# Shaping a minibinder against a DUF192 domain protein

The starting design was a helical minibinder of 88 residues, set against a DUF192 domain-containing protein from Bacillota.

Target: MKAFINNSEVIISVKRADTFKTRLVGLLDRKSIEPDEGLLLLRCTSIHCFFMKFTIDVVYLSREMEVLYIETVKPWKIGKMVKNCVHVLELQEGAAKKISVGDIIVFNE

Starting design: DREERILEALREDGMPEEDLREAAEVMREYGPAMFAIRLGFQELIGRAESPEAVEQYAEGIRENRDEFEEAAEENDSEALERLLERVQ

Backbone model:
């Protein structure tokens, strides 16, 4: 998938995590994530970075894919509990600088 | 067999067969220890009644980070289970 804001492509390669296994594994088996890469955790309201090898940017999304909150989470930390969060987009550290609270993200192939 | 005992316990707790198949895949790919800890953290956080409780669990886990890492490297799921109980 690709991620768009206002018809502009912001992330080129987004993988979907929408199964028990993919949500459970997340990025925990990775040593890094590329700048143009993302992981979209569907029906996920919180995240943790225990056993993570690198820092990530975390984008919290409403049911409508509106950006509710953005933060950077280091290894062995837990993400914020964000009201109305339904999905989470995980990105390389710094990649969320082009995303703002209130943006609506469109994911399509 | 540890994998089979884990799967049967999860089935008795009501885990759907589709999820059980995926749990078996994770255990084969990463080992039963890493499966147990990943699921354990998810369940621990999901049971939290407040953000303060989540942070208390997180601090407990971080205080035991070296032990969690060692148990995971050794695929020692019993040690991981004991560590999870310690931080609850």
């Amino acid at each position: 998938m690709k991620a768009f804001i206002n018809n502009s492509e912001v992330i080129i390669s987004v993988k979907r995590a929408d199964t028990f296994k993919t949500r459970l594994v997340g990025l925990l088996d990775r040593k890094s994530i590329e700048p143009d890469e993302g992981l979209l955790l569907l029906r996920c309201t919180s995240i943790h970075c225990f056993f993570m090898k690198f820092t990530i940017d975390v984008v919290y999304l409403s049911r409508e894919m509106e950006v509710l909150y953005i933060e950077t989470v280091k290894p062995w930390k837990i993400g914020k509990m964000v009201k109305n969060c339904v999905h989470v987009l995980e990105l390389q550290e710094g990649a969320a600088k082009k995303i703002s609270v209130g943006d609506i993200i469109v994911f399509n192939e | 067999d540890r994998e089979e005992r884990i799967l049967e316990a999860l089935r008795e707790d009501g885990m759907p067969e589709e999820d059980l198949r995926e749990a078996a895949e994770v255990m084969r790919e990463y080992g039963p220890a890493m499966f147990a800890i990943r699921l354990g953290f998810q369940e621990l956080i999901g049971r939290a009644e407040s953000p303060e409780a989540v942070e208390q669990y997180a601090e407990g886990i971080r205080e035991n980070r070296d032990e969690f890492e060692e148990a995971a490297e050794e695929n020692d799921s019993e040690a991981l289970e004991r560590l999870l109980e310690r931080v609850q």

The binder's helix 2 lay against the target helix carrying Phe20, Lys21, Leu24 and Val25. Its helix 3 ran from there to the target loop bearing His48, Phe50 and Phe51, while helix 4 reached across to the target's Trp76, Ile78 and Met81.

Every structure and binding outcome here came from computation, not measurement. Each mutant was built on, and compared with, the best design so far, called the working design.

## Around the target helix and the Ile78 loop

D19E/Y30P/R65I was predicted to diminish binding. The binder's Glu19 added a salt bridge to target Arg23, and Ile65 kept the contact with target Trp76. Pro30, however, gave up the tyrosine's packing on target Val25 and hydrogen bond to target Asp29, and binder Glu29 lost its salt bridge to target Lys21. Proline, which disrupts helices, was a plausible but unproven cause.

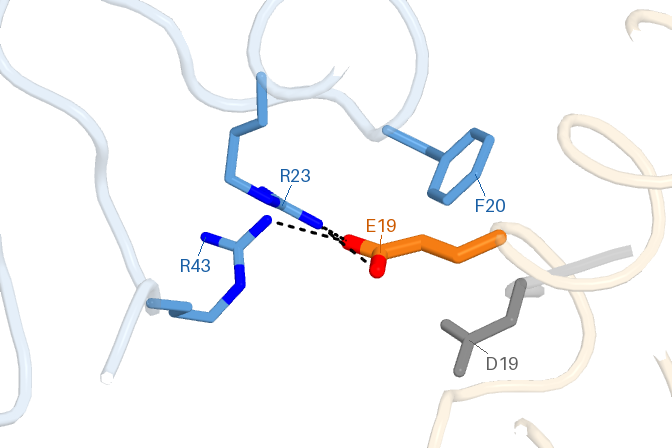
D19E near target Phe20, Arg23 and Arg43, with the old binder laid onto the new pose (old side chain gray, new orange, target residues blue). Only one of the repeated predictions is pictured each time, with dashes for its possible hydrogen bonds; the discussion ignores those that don't recur across predictions.

F35Y made the binder far less likely to bind, by the model. Its Phe35 had rested against target Phe20 and Leu24, and with tyrosine no reliable pose emerged. The added hydroxyl may have found neither room nor a hydrogen-bond partner among those greasy side chains.

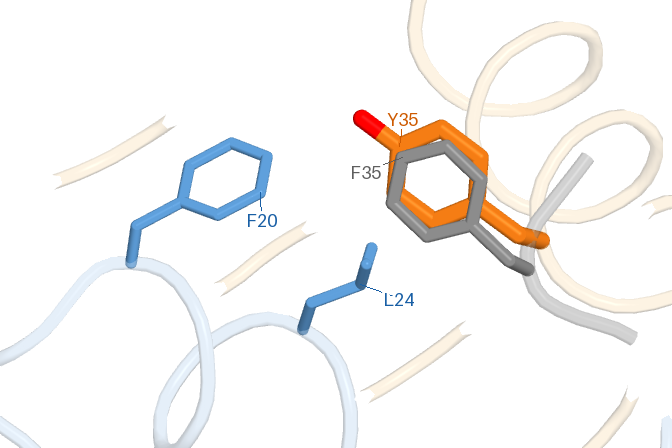
F35Y beside target Phe20 and Leu24.

A58K was predicted to destabilize the complex severely. The binder's small Ala58 had sat against target Ile78, whereas the mutant could not be placed with confidence. A long, charged lysine probably fitted poorly against this hydrophobic surface.

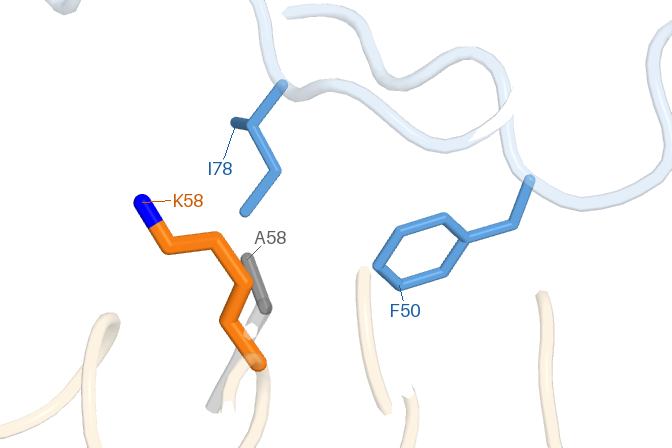
A58K with target Phe50 and Ile78.

E22D/R38F/I45G left predicted binding about the same. The binder's shorter Asp22 still hydrogen-bonded to the backbone of target Phe20 and Lys21, and its Phe38 covered target Leu24 and Leu28 as arginine had. Gly45 surrendered the isoleucine's packing on target His48 and Ile78, although binder Phe41 now reached Ile78, perhaps compensating. The starting design was kept.

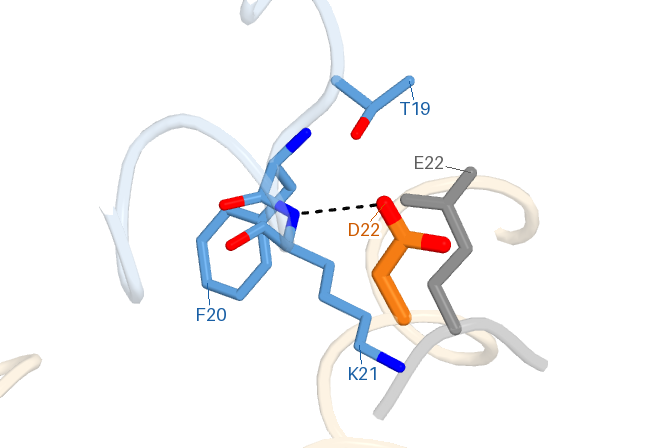
E22D next to target Thr19, Phe20 and Lys21.

With F35L, the complex was predicted to be about as stable as before, and the replacement was not adopted. The binder's Leu35 held on to target Phe20 but lost Leu24, which binder Val26 picked up. An aromatic ring thus seemed dispensable here.

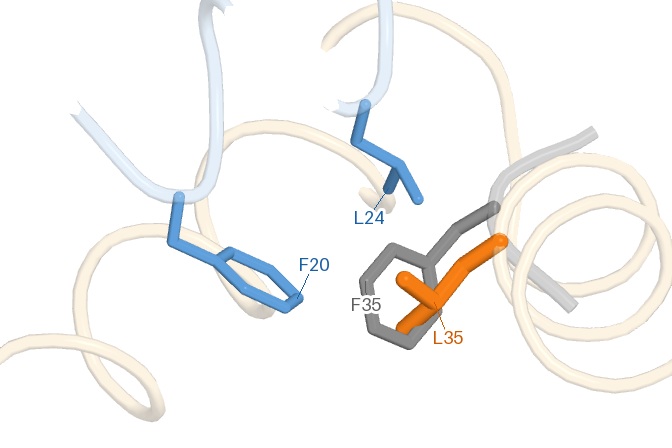
F35L with target Phe20 and Leu24.

A33N/I45G/Y57D was predicted to diminish binding sharply, leaving no dependable pose. The binder's Ala33 and Tyr57 had made no steady contact with the target, and its Gly45 had been tolerated in another combination. The polar newcomers may have disturbed the binder's own fold, though that was not tested separately.

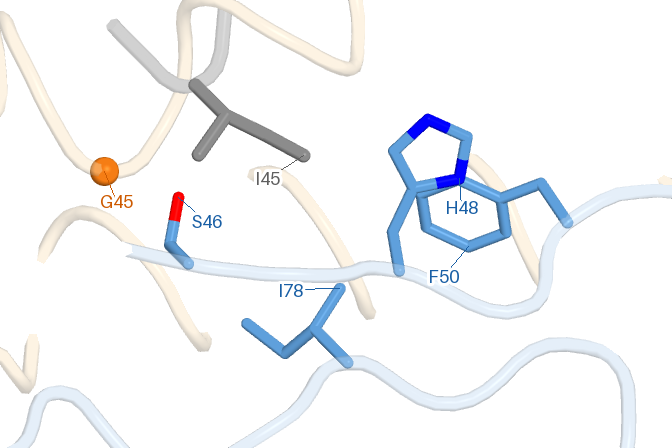
I45G among target Ser46, His48, Phe50 and Ile78.

## The aromatic loops and the Phe20 patch

I37M made no real difference to predicted binding and was set aside. Methionine lay on target Phe51 as isoleucine had, while binder Phe68 lost that ring. The site appeared to accept either hydrophobic shape.

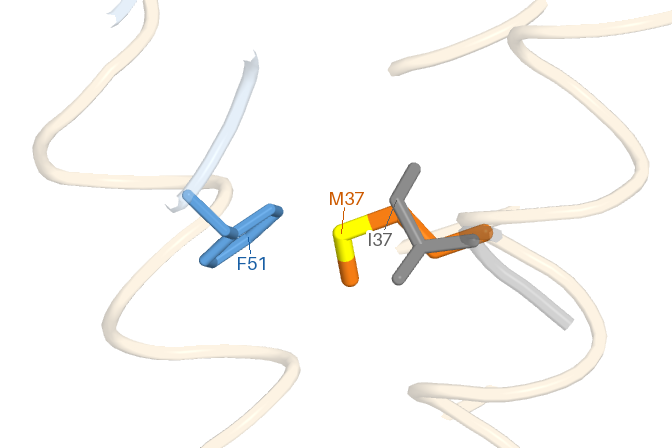
I37M against target Phe51.

A23E/F35A/R62H was much less likely to bind, by the model, and yielded no trustworthy pose. It put a charge near target Phe20, stripped away the ring covering target Phe20 and Leu24, and removed the arginine that hydrogen-bonded to the backbone of target Trp76. Any of these could have contributed.

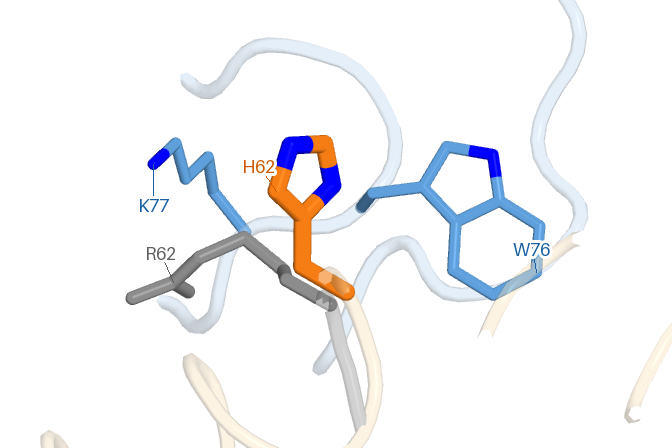
R62H beside target Trp76 and Lys77.

A23T alone was predicted to destabilize the complex greatly. The binder's Ala23 had only grazed target Phe20, yet threonine left no convincing pose. The position may have been too cramped for anything larger, and a side chain branched at the beta carbon also suits a helix less well.

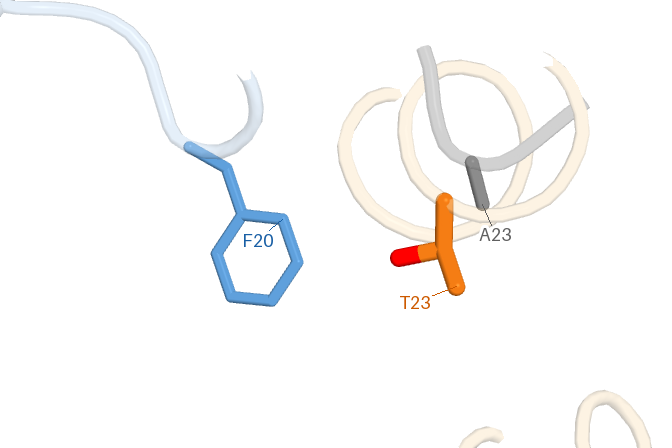
A23T near target Phe20.

For A23R/E29N/Y30L, the model predicted greatly diminished binding and found no reliable pose. The mutant removed the acid paired with target Lys21 and the tyrosine bonded to target Asp29. Its Arg23 also fitted the idea that this binder position disliked bulk, although the effects could not be separated.

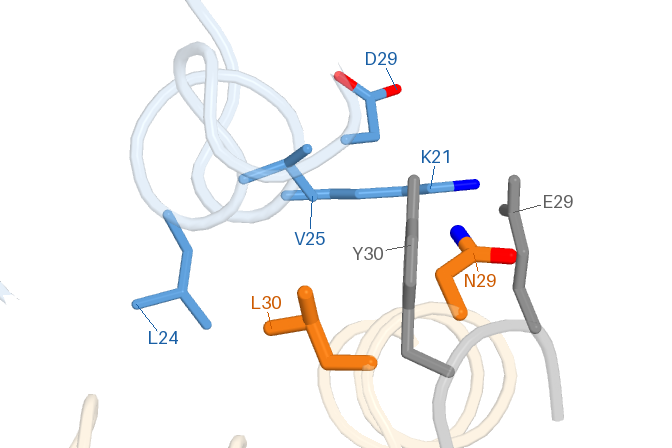
Y30L and E29N with target Lys21, Leu24, Val25 and Asp29.

## Helix 3 and its neighbors

I37V/I45M/A53E was predicted to boost binding and became the working design. The binder's Val37 stayed on target Phe51, its Met45 exchanged packing on target His48 and Ile78 for a light brush with Phe50, and its Glu53, like the alanine before it, had no steady target partner. These contacts did not explain the gain, and no single replacement could be credited.

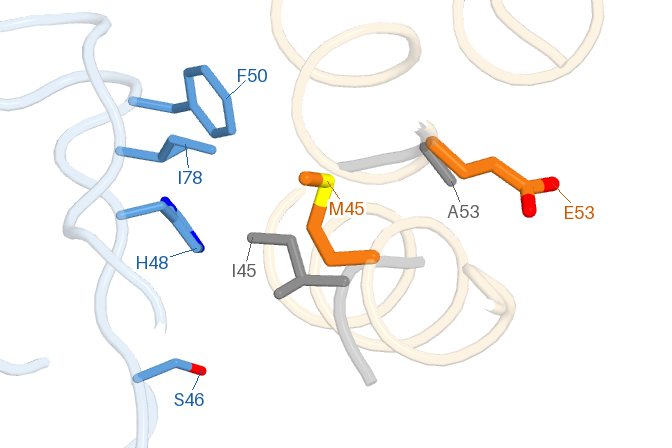
I45M and A53E, shown with target Ser46, His48, Phe50 and Ile78.

V26A/R38N/Q42R was predicted to destabilize the complex markedly. In the working design, binder Arg38 hydrogen-bonded to the backbone of target Leu24 and Phe50. Asn38 bonded to target His48 instead and no longer covered target Leu28, while binder Ala26 hardly reached target Lys21. New hydrogen bonds from binder Arg42 to target Ser46 apparently could not offset the losses.

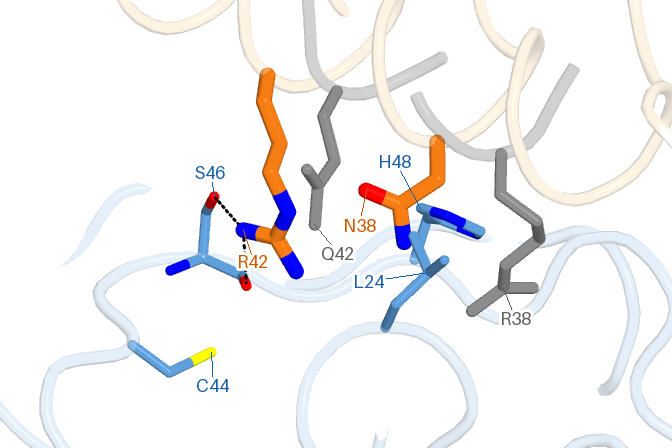
R38N and Q42R near target Leu24, Cys44, Ser46 and His48, with the old binder laid onto the new pose.

F68H left the binder far less likely to bind, by the model. Its Phe68 had by then settled against target Trp76, and histidine touched both Trp76 and Phe51, though binder Phe41 lost Phe51. The contacts gave little explanation, but a polar ring may have suited this aromatic setting, or the binder's core, less well.

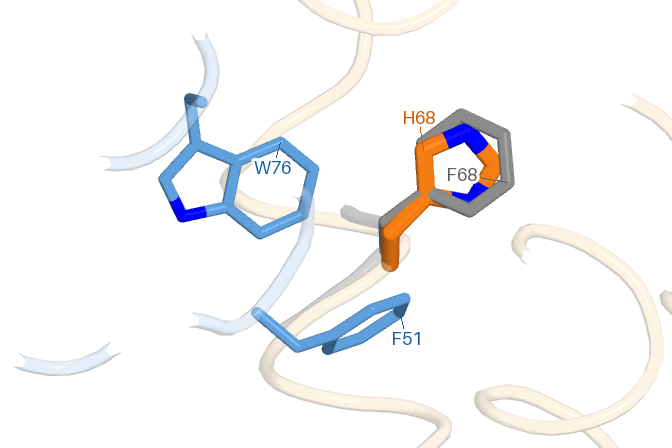
F68H with target Phe51 and Trp76.

E22K/V54I/R65K was predicted to diminish binding drastically, with no credible pose. The binder's Glu22 had accepted backbone hydrogen bonds from target Phe20 and Lys21, as aspartate also could. A lysine side chain cannot, and might also repel Lys21. That made E22K a likelier cause than the conservative replacements near target Ile78 and Trp76, though it was not isolated.

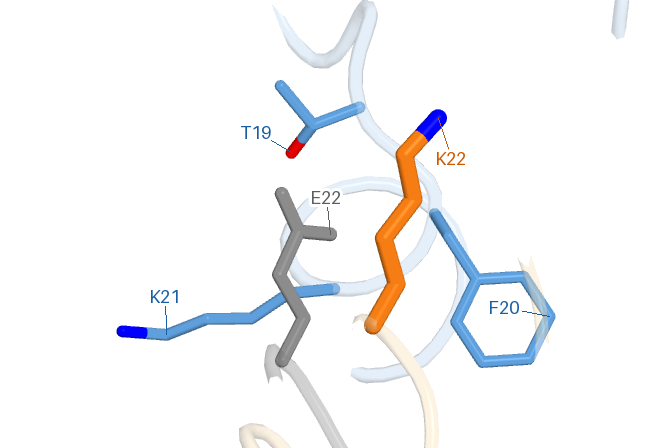
E22K beside target Thr19, Phe20 and Lys21.

E25M/F35M/I61V brought a large predicted destabilization of the complex. The binder's Met35 and Val61 kept their predecessors' partners, but its Met25 could not form the salt bridge to target Lys21. Binder Arg38 and Arg62 also lost their hydrogen bonds to the backbone of target Phe50 and Trp76, respectively. These polar losses may have mattered, as may a looser hydrophobic fit.

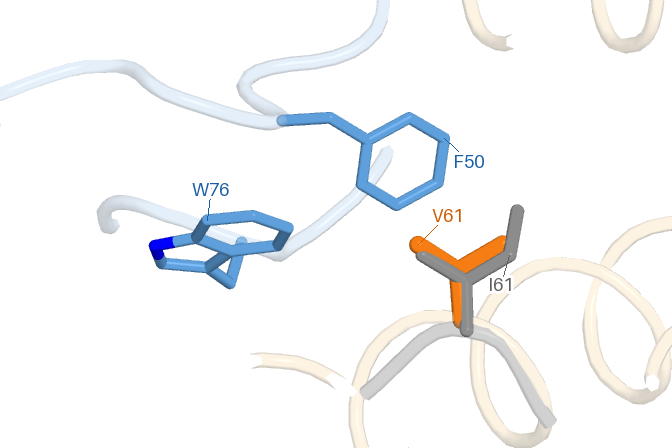
I61V against target Phe50 and Trp76.

## Around target Phe50, Phe51 and Trp76

F41V was predicted to stabilize the complex and was carried forward. The binder's Val41 kept target His48 and Phe50 while letting go of Phe51. Binder Val37 now reached Phe50 too, and Arg38 gained a backbone hydrogen bond to His48. Removing the bulky ring may have let helix 3 sit more snugly on this loop.

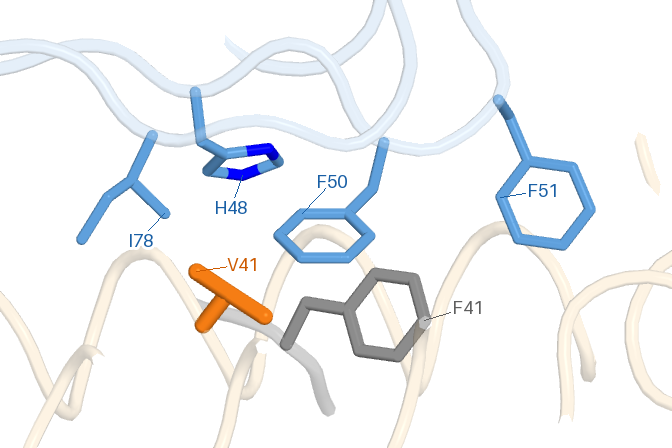
F41V among target His48, Phe50, Phe51 and Ile78.

M34R made the binder more likely to bind, by the model, and joined the working design. Methionine had touched target Leu28 and Phe51, whereas arginine kept only Phe51, so the contacts did not account for the improvement. Arginine can lie against an aromatic ring while exposing its charge to water, which may have suited this spot.

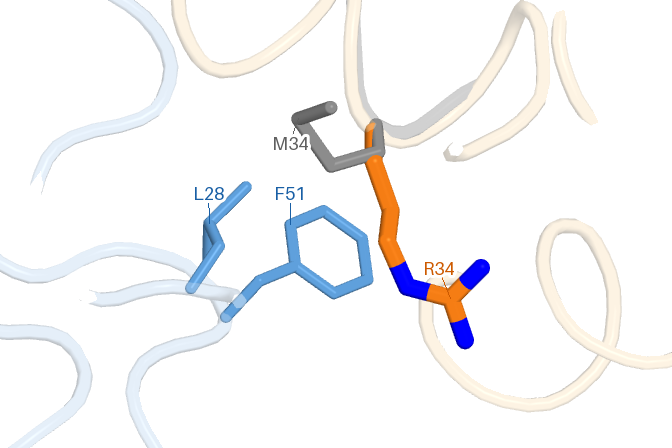
M34R with target Leu28 and Phe51.

V41T was predicted to diminish binding. Although nearly valine's shape, the binder's Thr41 lost the packing on target His48 and Phe50 and only skimmed Phe51, a ring that binder Arg34 also lost. Together with F41V, this suggested that the site preferred a side chain both compact and nonpolar.

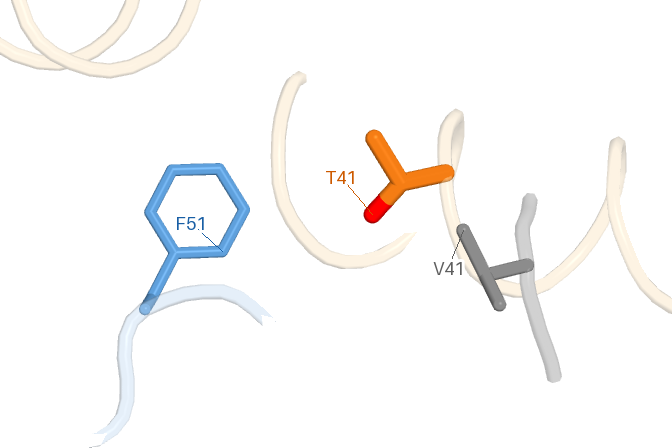
V41T near target Phe51, with the old binder laid onto the new pose.

E69K was predicted to destabilize the complex strongly. Both glutamate and lysine lay against target Trp76, so the contacts offered no explanation. Reversing the charge may have introduced repulsion from binder Arg65 or from the target's lysine-bearing loop.

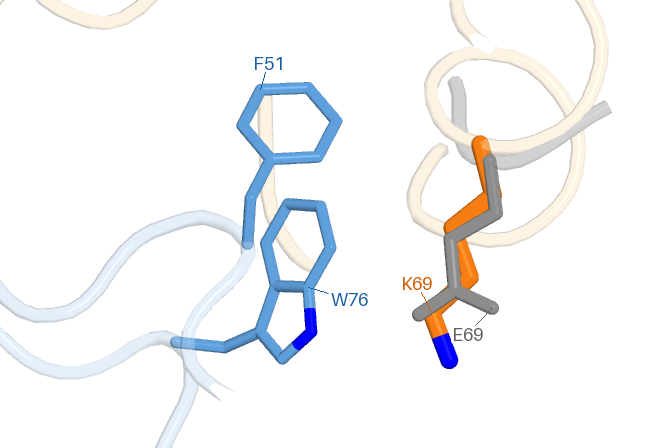
E69K with target Phe51 and Trp76.

## What this target wants from a binder

The best design carried M34R/I37V/F41V/I45M/A53E. By the model, it was far more likely to bind than the starting design, and its interface was predicted with confidence.

Final design: DREERILEALREDGMPEEDLREAAEVMREYGPARFAVRLGVQELMGRAESPEEVEQYAEGIRENRDEFEEAAEENDSEALERLLERVQ

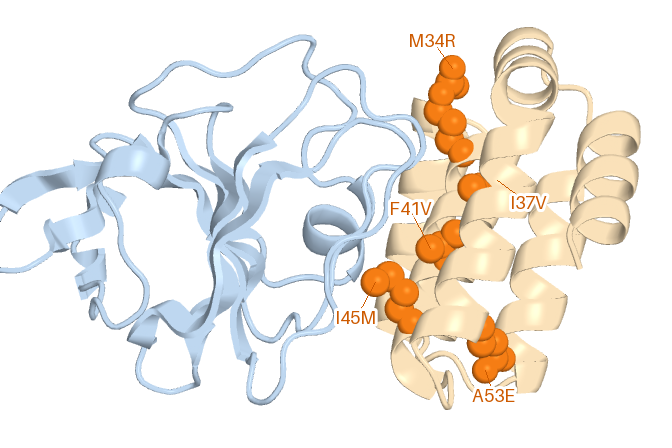
The whole final complex, with the target pale blue, the binder pale orange and side chains that differ from the start as orange spheres.

At the target helix, the predictions favored hydrophobic cover for Phe20 and Leu24, with phenylalanine or leucine at binder position 35 and a small Ala23 alongside. The binder also presented an acid at position 22 to the target backbone, Glu25 and Glu29 to target Lys21, and Tyr30 to target Val25 and Leu28, although those residues were only changed in combinations.

At the target's His48, Phe50 and Phe51, the predictions favored a compact, nonpolar Val41 on the binder, a hydrophobic residue at 37 and arginine at 34. In the final model, binder Arg38 and Gln42 supplied hydrogen bonds to the target backbone, and Met45 filled in against target His48 and Ile78. On helix 4, the favored design kept a small Ala58, a nonpolar Phe68 and an acidic Glu69, with Ile61, Arg62 and Arg65 against target Trp76.

The predictions argued against hydroxyl groups at binder positions 23, 35 and 41, histidine at 68, and lysine at 58 or 69. Less certainly, they also disfavored proline at 30 and the loss of the acids facing target Lys21.